The binder covers a long helical stretch of its target, a phage protein, together with the loops at either end. This surface mixes exposed hydrophobic side chains with charged ones.

Target sequence: MRDDQIEKEIQAKGLNSPRLTPDAIDEWIVGEQYHRFPNTTTTVCCLSLKNGFNVTADSACVSPENFDEEIGRQVARDKAKGKVWELEGYRLKQALHEGRMTEAGGD

Starting binder, an 82-residue minibinder: SEEKEEKDALLLEYAQVKAKSMMIAVEFYKEGLIFREDIISYIESEMERVERMLEKYQEYPKAYEFLEEWYEELEEILEEVQ

Predicted complex (target, then binder):
Amino acid sequence: MRDDQIEKEIQAKGLNSPRLTPDAIDEWIVGEQYHRFPNTTTTVCCLSLKNGFNVTADSACVSPENFDEEIGRQVARDKAKGKVWELEGYRLKQALHEGRMTEAGGD
Amino acid sequence: SEEKEEKDALLLEYAQVKAKSMMIAVEFYKEGLIFREDIISYIESEMERVERMLEKYQEYPKAYEFLEEWYEELEEILEEVQ
Repeated sequence: MRDDQIEKEIQAKGLNSPRLTPDAIDEWIVGEQYHRFPNTTTTVCCLSLKNGFNVTADSACVSPENFDEEIGRQVARDKAKGKVWELEGYRLKQALHEGRMTEAGGD
Repeated sequence: SEEKEEKDALLLEYAQVKAKSMMIAVEFYKEGLIFREDIISYIESEMERVERMLEKYQEYPKAYEFLEEWYEELEEILEEVQ
């Protein structure tokens, strides 16, 4: 059973925004870069979005072992991805607001 | 050991970041930005990942305890959404 009432409301208000899904968020990410600062446990991830915006986050307390470095990269990436979720949520809420203001404003 | 304690802390942070991302998505579902079928799928995928982590990381007590509590929370959220 689809929960299509919300989808119908979005379409009825003329919003042409993708719905928020994990897959939709991943489609916005077109690049990822990592840097571990030498002699520290800090790994930074930079995610590049389709519109040229960049989002960064970091992790710390990673042993220099290969497996620990991979987990550190995953933590940093997931933190940065969380920021992408927040950005997309804000954008969709703003688009819905603007559609409501357009309807209410009439003339 | 220090190395094991450091890995436990990193695994705990990883689990907490994933849980925070899920709760953001749940909040967006409640606000009408995520469809019911999509949030259910996301919750189920998270539960599968947590099950794999519980199986793999039994010897990391802080991360393991968090993951157990988080799995129970996911079960409750899934029941509420359905």

The binder's first helix runs along the target from Ile71 past Asp78 to Trp85 and Lys93. A loop and a second helix then meet the target around Arg19 to Pro22. All structures and effects on binding here are computed estimates, with no experimental test. Swaps always refer to the binder, and each variant is compared with the reference, the best design so far.

## Variant 1: L11F and Y42F

What happens when both helices receive a phenylalanine, through L11F and Y42F?

Result: Predicted binding is about the same, and the start remains the reference. Phe11 rests on the target's Ile71 as leucine did. Phe42 keeps tyrosine's contacts with target Pro22 and Trp85, suggesting that the hydroxyl contributes little here.

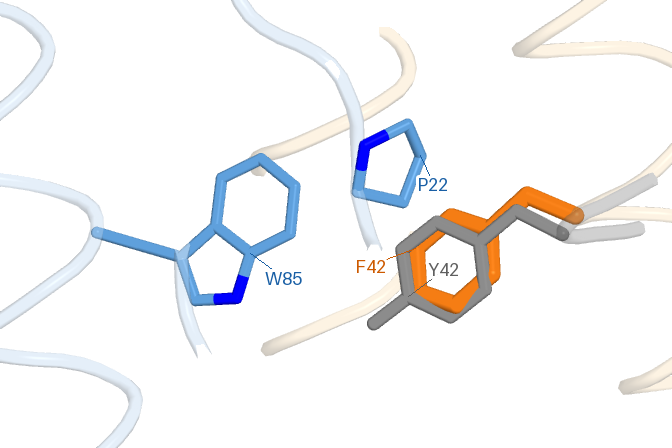
Y42F beside target Pro22 and Trp85, with the old side chain gray, the new one orange and target residues blue. Throughout, dashed lines are the polar contacts of just the one model drawn; some don't hold up in repeat predictions, and the text doesn't count them.

## Variant 2: I34L

Does side-chain branching matter in the binder's loop, where I34L alters it?

Result: The variant ties with the reference in silico and is set aside. Ile34 touches target Leu20 and Trp85, whereas leucine reaches only Leu20. The binder's Asp38 also loses contact with target Thr21, at no evident cost.

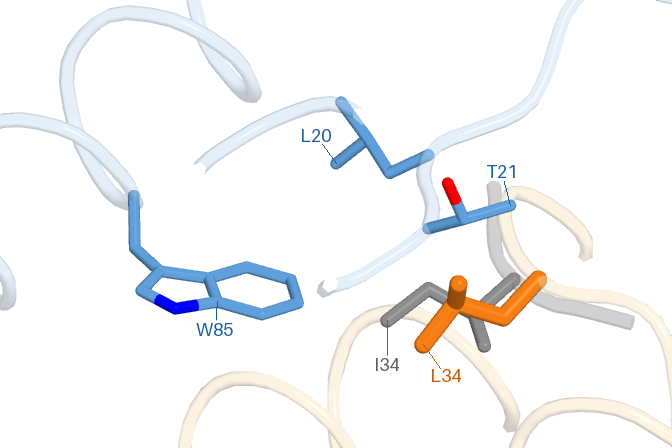
I34L with target Leu20, Thr21 and Trp85.

## Variant 3: A25V

What does the extra bulk of A25V do in the first helix?

Result: The modelled interaction hardly changes, so alanine stays. Either residue sits against the target's Trp85. With valine present, the binder's Tyr42 no longer touches that ring, so one contact may simply be traded for another.

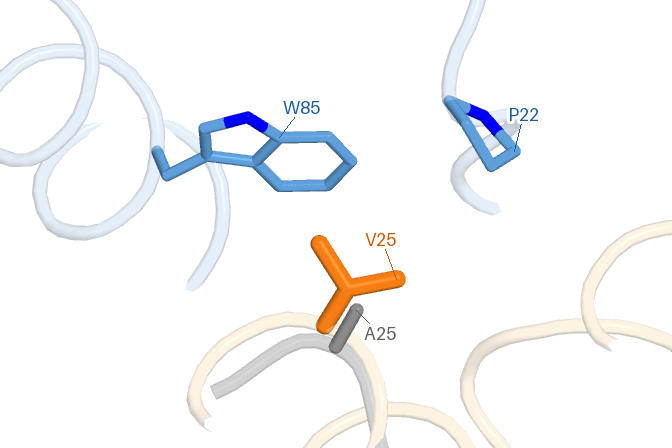
A25V near target Pro22 and Trp85.

## Variant 4: F35Y and R36E

How do F35Y in the loop and the charge reversal R36E in the second helix fare together?

Result: Predicted binding holds steady, and neither swap is kept. Phe35 lies against target Arg19, which tyrosine only grazes, and the binder's Leu33 loses touch with target Lys93. Position 36 makes no lasting target contact with either charge.

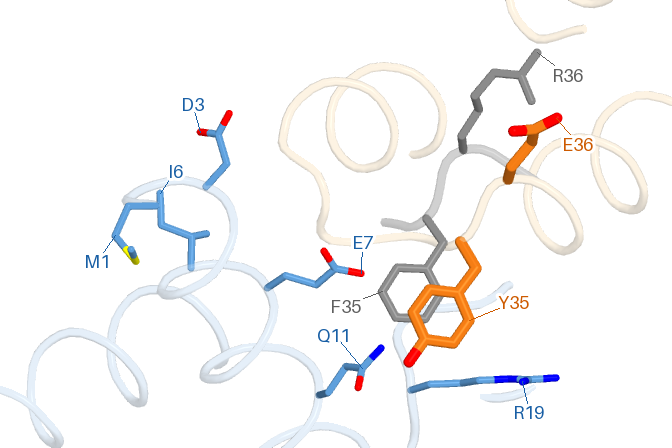
F35Y and R36E with target residues including Glu7, Gln11 and Arg19.

## Variant 5: F28Y

What follows when F28Y adds a hydroxyl to a ring late in the first helix?

Result: The swap is predicted to strengthen binding greatly, and this variant becomes the reference. Tyr28 retains phenylalanine's contacts with target Leu20, Trp85 and Gly89 and adds a hydrogen bond to the backbone of Trp85. That bond probably explains the gain, anchoring the ring without sacrificing its hydrophobic fit.

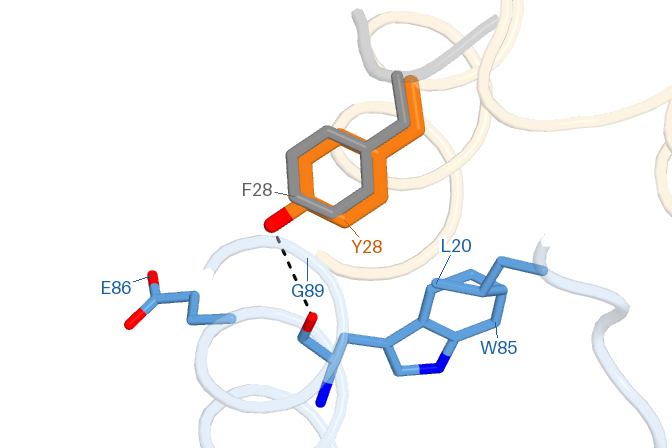
F28Y among target Leu20, Trp85, Glu86 and Gly89.

## Variant 6: L33Q

How does the binder's loop respond to the polar side chain of L33Q?

Result: The variant underperforms severely in silico, so leucine stays. Leu33 nestles against target Leu92 and Lys93 while its backbone hydrogen-bonds to that of target Leu20. With glutamine, no reliable bound arrangement emerges, so its contacts cannot be read. A polar amide plausibly suits this greasy patch poorly.

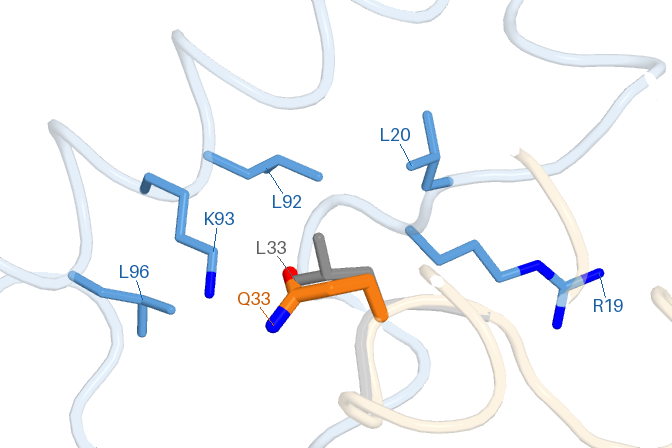
L33Q with target Leu20, Leu92, Lys93 and Leu96.

## Variant 7: E31N

What does E31N, a shorter and neutral side chain, do at the end of the first helix?

Result: It is predicted to weaken binding and is dropped. Glu31 forms a salt bridge with target Lys93, whereas asparagine only brushes that lysine and the target's Asp3 and Ile6. The backbone bond between binder Leu33 and target Leu20 also disappears, so the charge pair may help seat the loop.

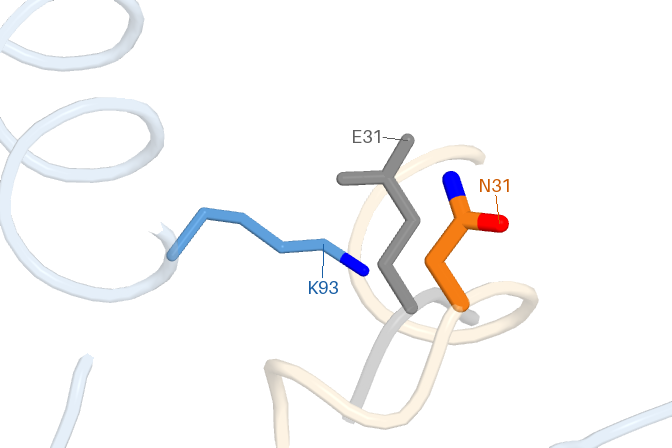
E31N beside target Lys93.

## Variant 8: Y42G

What if Y42G removes a side chain from the second helix altogether?

Result: The modelled interaction gets weaker, and tyrosine is retained. Glycine loses target Trp85 and scarcely reaches Pro22. The binder's Tyr28 also loses its hydrogen bond, although its Phe35 gains contact with target Glu7. Since phenylalanine was tolerated at position 42, the ring probably supports this patch. Glycine's flexibility may also loosen the helix.

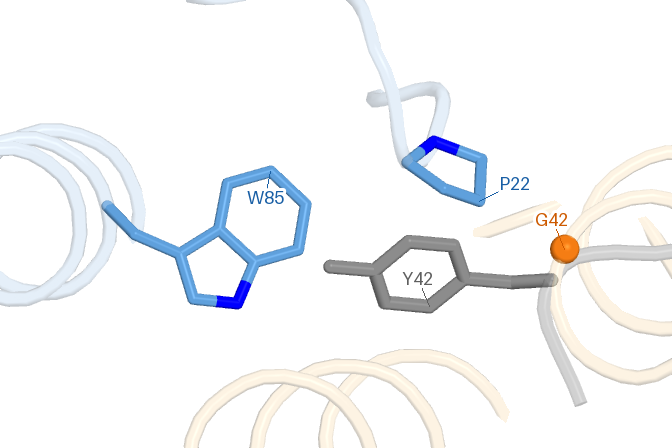
Y42G facing target Pro22 and Trp85.

## Variant 9: L11I

Does reshaping a first-helix side chain with L11I make a difference?

Result: Predicted binding is essentially unchanged, and the reference stands. In the current reference Leu11 only skims the target's Ile71, and isoleucine does likewise. A new contact between binder Glu6 and target Asn66 brings no clear benefit.

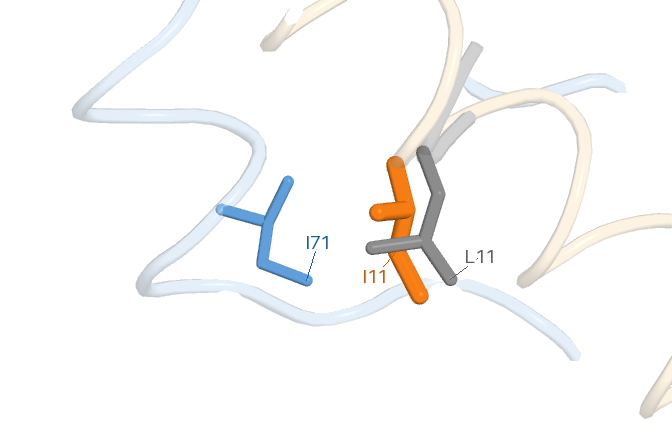
L11I next to target Ile71.

## Variant 10: L10Q and K18R

What comes of pairing L10Q with K18R along the first helix?

Result: Together they are predicted to improve binding, and both enter the reference. Gln10 keeps leucine's contact with target Ile71, adds one with Asp68 and hydrogen-bonds to that residue's backbone. Arg18 preserves lysine's salt bridge to target Asp78 but not its close packing. Binder Glu6 now touches target Cys61 and Asn66, and binder Lys7 meets Ile71. The new hydrogen bond is a plausible contributor, but neither swap is tested alone.

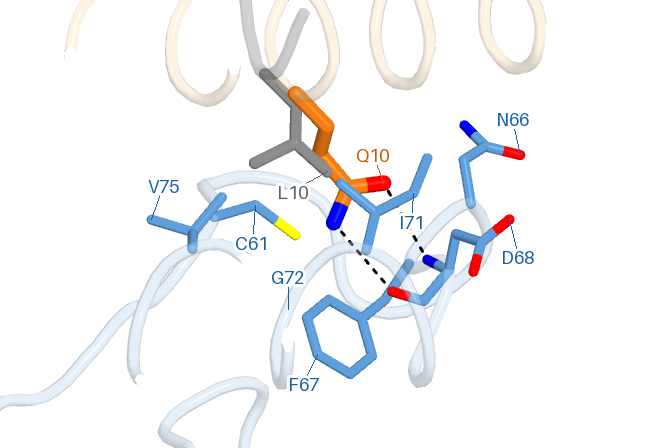
L10Q with target Asn66, Phe67, Asp68 and Ile71.

## Variant 11: E2D

How does shortening an acidic side chain at the binder's tip, with E2D, play out?

Result: The variant matches the reference in silico and is not adopted. Glu2 lies near the like-charged target Glu65, while aspartate makes only glancing contact with target Asn66. Any repulsion relieved at this edge appears to matter little.

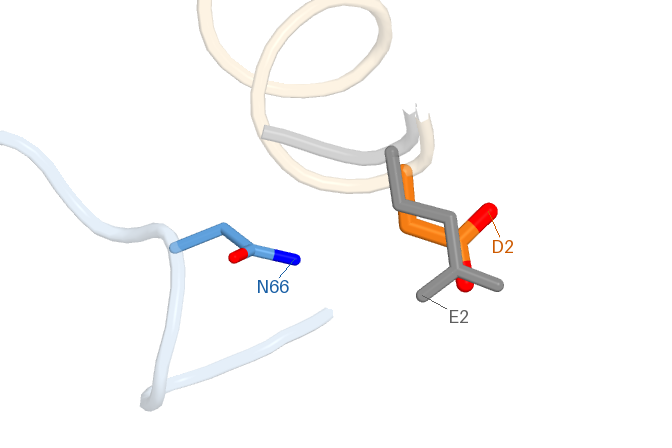
E2D near target Asn66.

## Variant 12: E31Y

What happens when E31Y ends the first helix with an aromatic ring?

Result: The swap is predicted to impair binding, so glutamate stays. The salt bridge to target Lys93 gives way to faint contacts with target Asp3 and Ile6, and binder Leu33 again loses its backbone bond to target Leu20. New contacts from binder Tyr29 to target Arg2, and binder Glu6 to target Val62, do not compensate. As with asparagine, the missing charge is the likely cause.

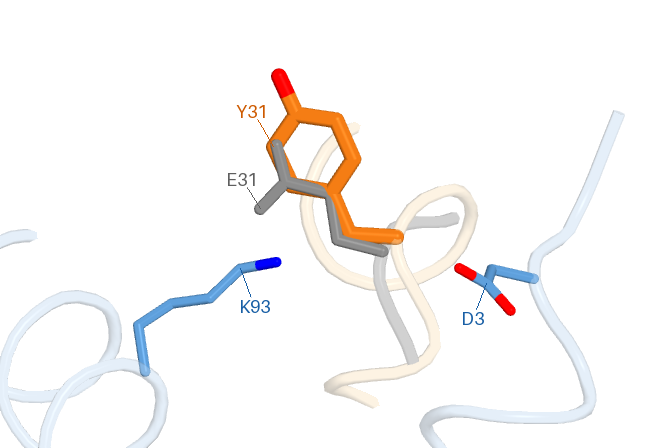
E31Y with target Asp3 and Lys93.

## Variant 13: Y28F

With Gln10 and Arg18 in place, what does the reversal Y28F do?

Result: The modelled interaction weakens, and Tyr28 is kept. Phenylalanine still contacts target Leu20, Trp85 and Gly89 but cannot make the hydrogen bond to the Trp85 backbone. Binder Ile24 gains contact with target Glu86 without making up the loss. Both directions of this swap thus point to the hydroxyl.

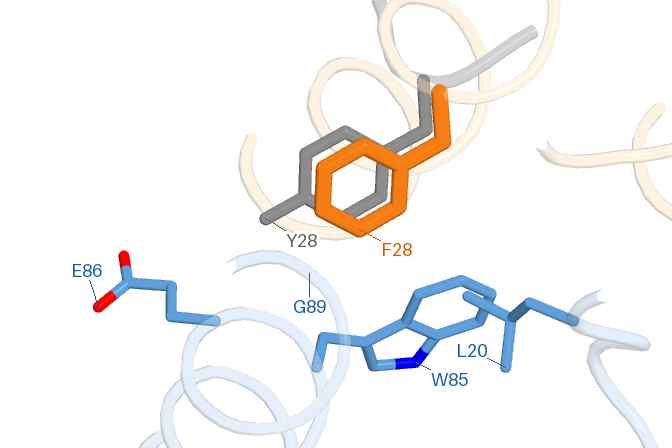
Y28F among target Leu20, Trp85, Glu86 and Gly89.

## Variant 14: F35D

What is the effect of F35D, which replaces a loop ring with an acid?

Result: Predicted binding stays level, and Phe35 remains. Aspartate keeps the contact with target Arg19 and adds a salt bridge to it. The contacts alone do not explain why this brings no gain, though competition from water often makes exposed charge pairs worth little.

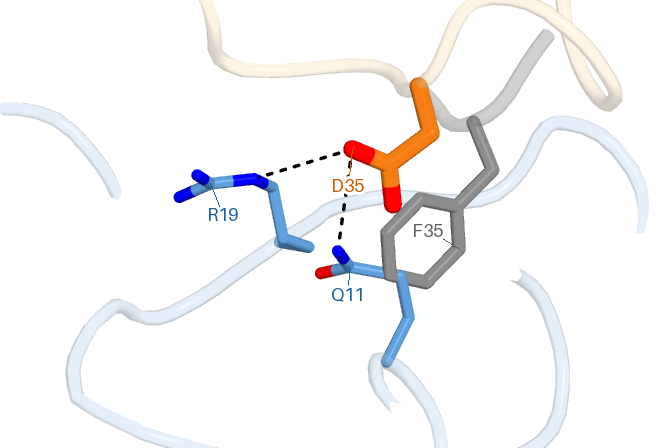
F35D beside target Gln11 and Arg19.

## Variant 15: S21N

How does S21N, a longer polar side chain within the first helix, fare?

Result: The variant outperforms the reference in silico and replaces it. Serine hardly reaches target Asp78 and Gly82, whereas asparagine hydrogen-bonds to the backbone of Asp78. Its amide probably spans a gap too wide for serine's hydroxyl.

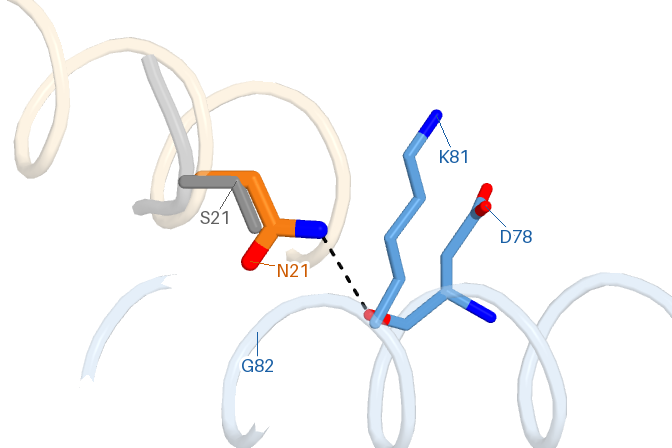
S21N with target Asp78, Lys81 and Gly82.

## Variant 16: L33F

What does a larger hydrophobic residue do in the loop, as in L33F?

Result: The modelled interaction is about as strong as before, so Leu33 stays. Phenylalanine preserves the backbone bond to target Leu20 and the contacts with Leu92 and Lys93, and also reaches Leu96. Elsewhere, binder Glu6 gains a hydrogen bond to the backbone of target Val62. Taken with L33Q, this suggests that hydrophobic character matters more here than exact size.

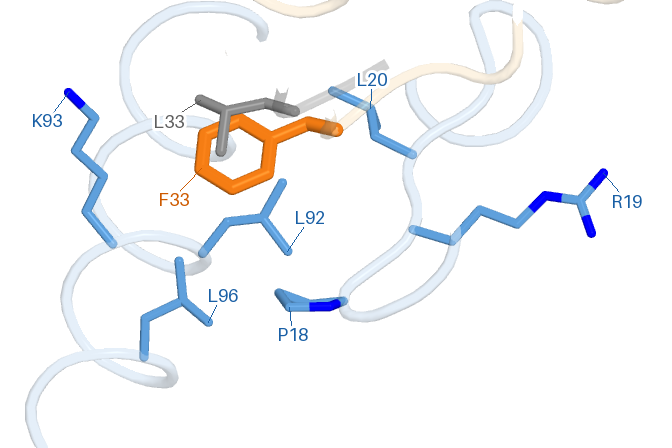
L33F with target Leu20, Leu92, Lys93 and Leu96.

## Variant 17: E6N and F35Y

What results from combining E6N in the first helix with F35Y in the loop?

Result: Predicted binding shows no clear shift, and neither swap is carried forward. Glu6 touches target Ser63 and hydrogen-bonds to the backbone of Asn66, but sits near the negative Glu65. Asparagine removes that like-charge pairing and bonds to the Glu65 backbone instead, perhaps an even trade. Tyr35 leans on target Arg19 as phenylalanine does.

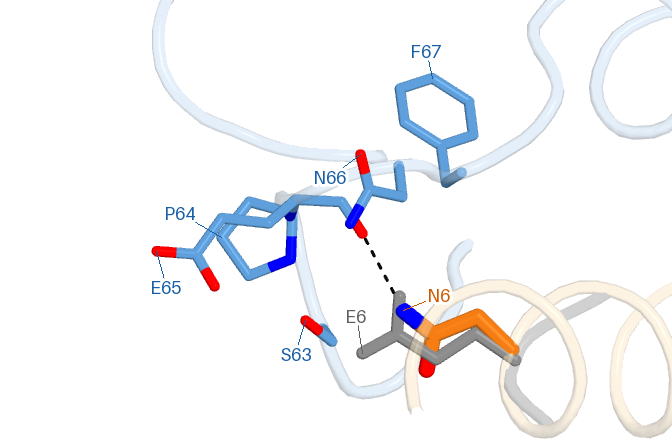
E6N along target Ser63, Glu65 and Asn66.

## What this target wants

The best design overall is variant 15, which carries L10Q, K18R, S21N and F28Y. It far outperforms the start in silico, and its interface is predicted with confidence.

Final sequence: SEEKEEKDAQLLEYAQVRAKNMMIAVEYYKEGLIFREDIISYIESEMERVERMLEKYQEYPKAYEFLEEWYEELEEILEEVQ

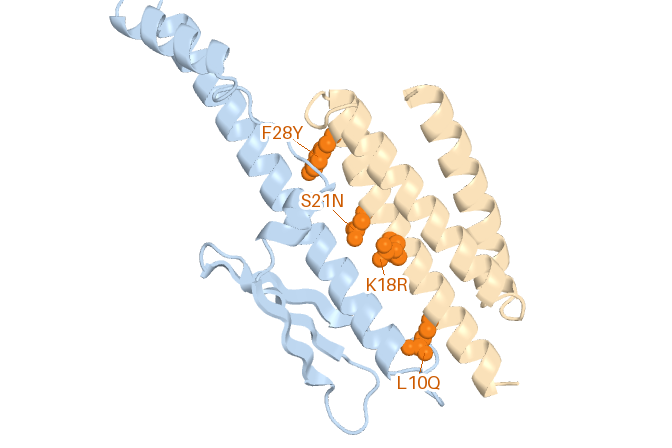
The whole final complex, with the target pale blue, the binder pale orange and side chains that differ from the start as orange spheres.

The predictions favor first-helix side chains that hydrogen-bond to the target's backbone: Tyr28 to Trp85 and Asn21 to Asp78. Gln10 does the same at target Asp68, although its predicted benefit is seen only together with Arg18, which pairs with Asp78. Around the binder's loop, they favor an acid at position 31 facing target Lys93, a hydrophobic leucine or phenylalanine at 33 against target Leu92 and Lys93, and an aromatic ring at 42 beside target Pro22 and Trp85.

Binder positions 2, 6, 11, 25, 34, 35 and 36 accept the swaps tried with little predicted effect, even when a contact is added. The changes to avoid, by these predictions, are removing the hydroxyl at 28, losing the charge at 31, cutting 42 back to glycine and, above all, placing a polar residue such as glutamine at 33.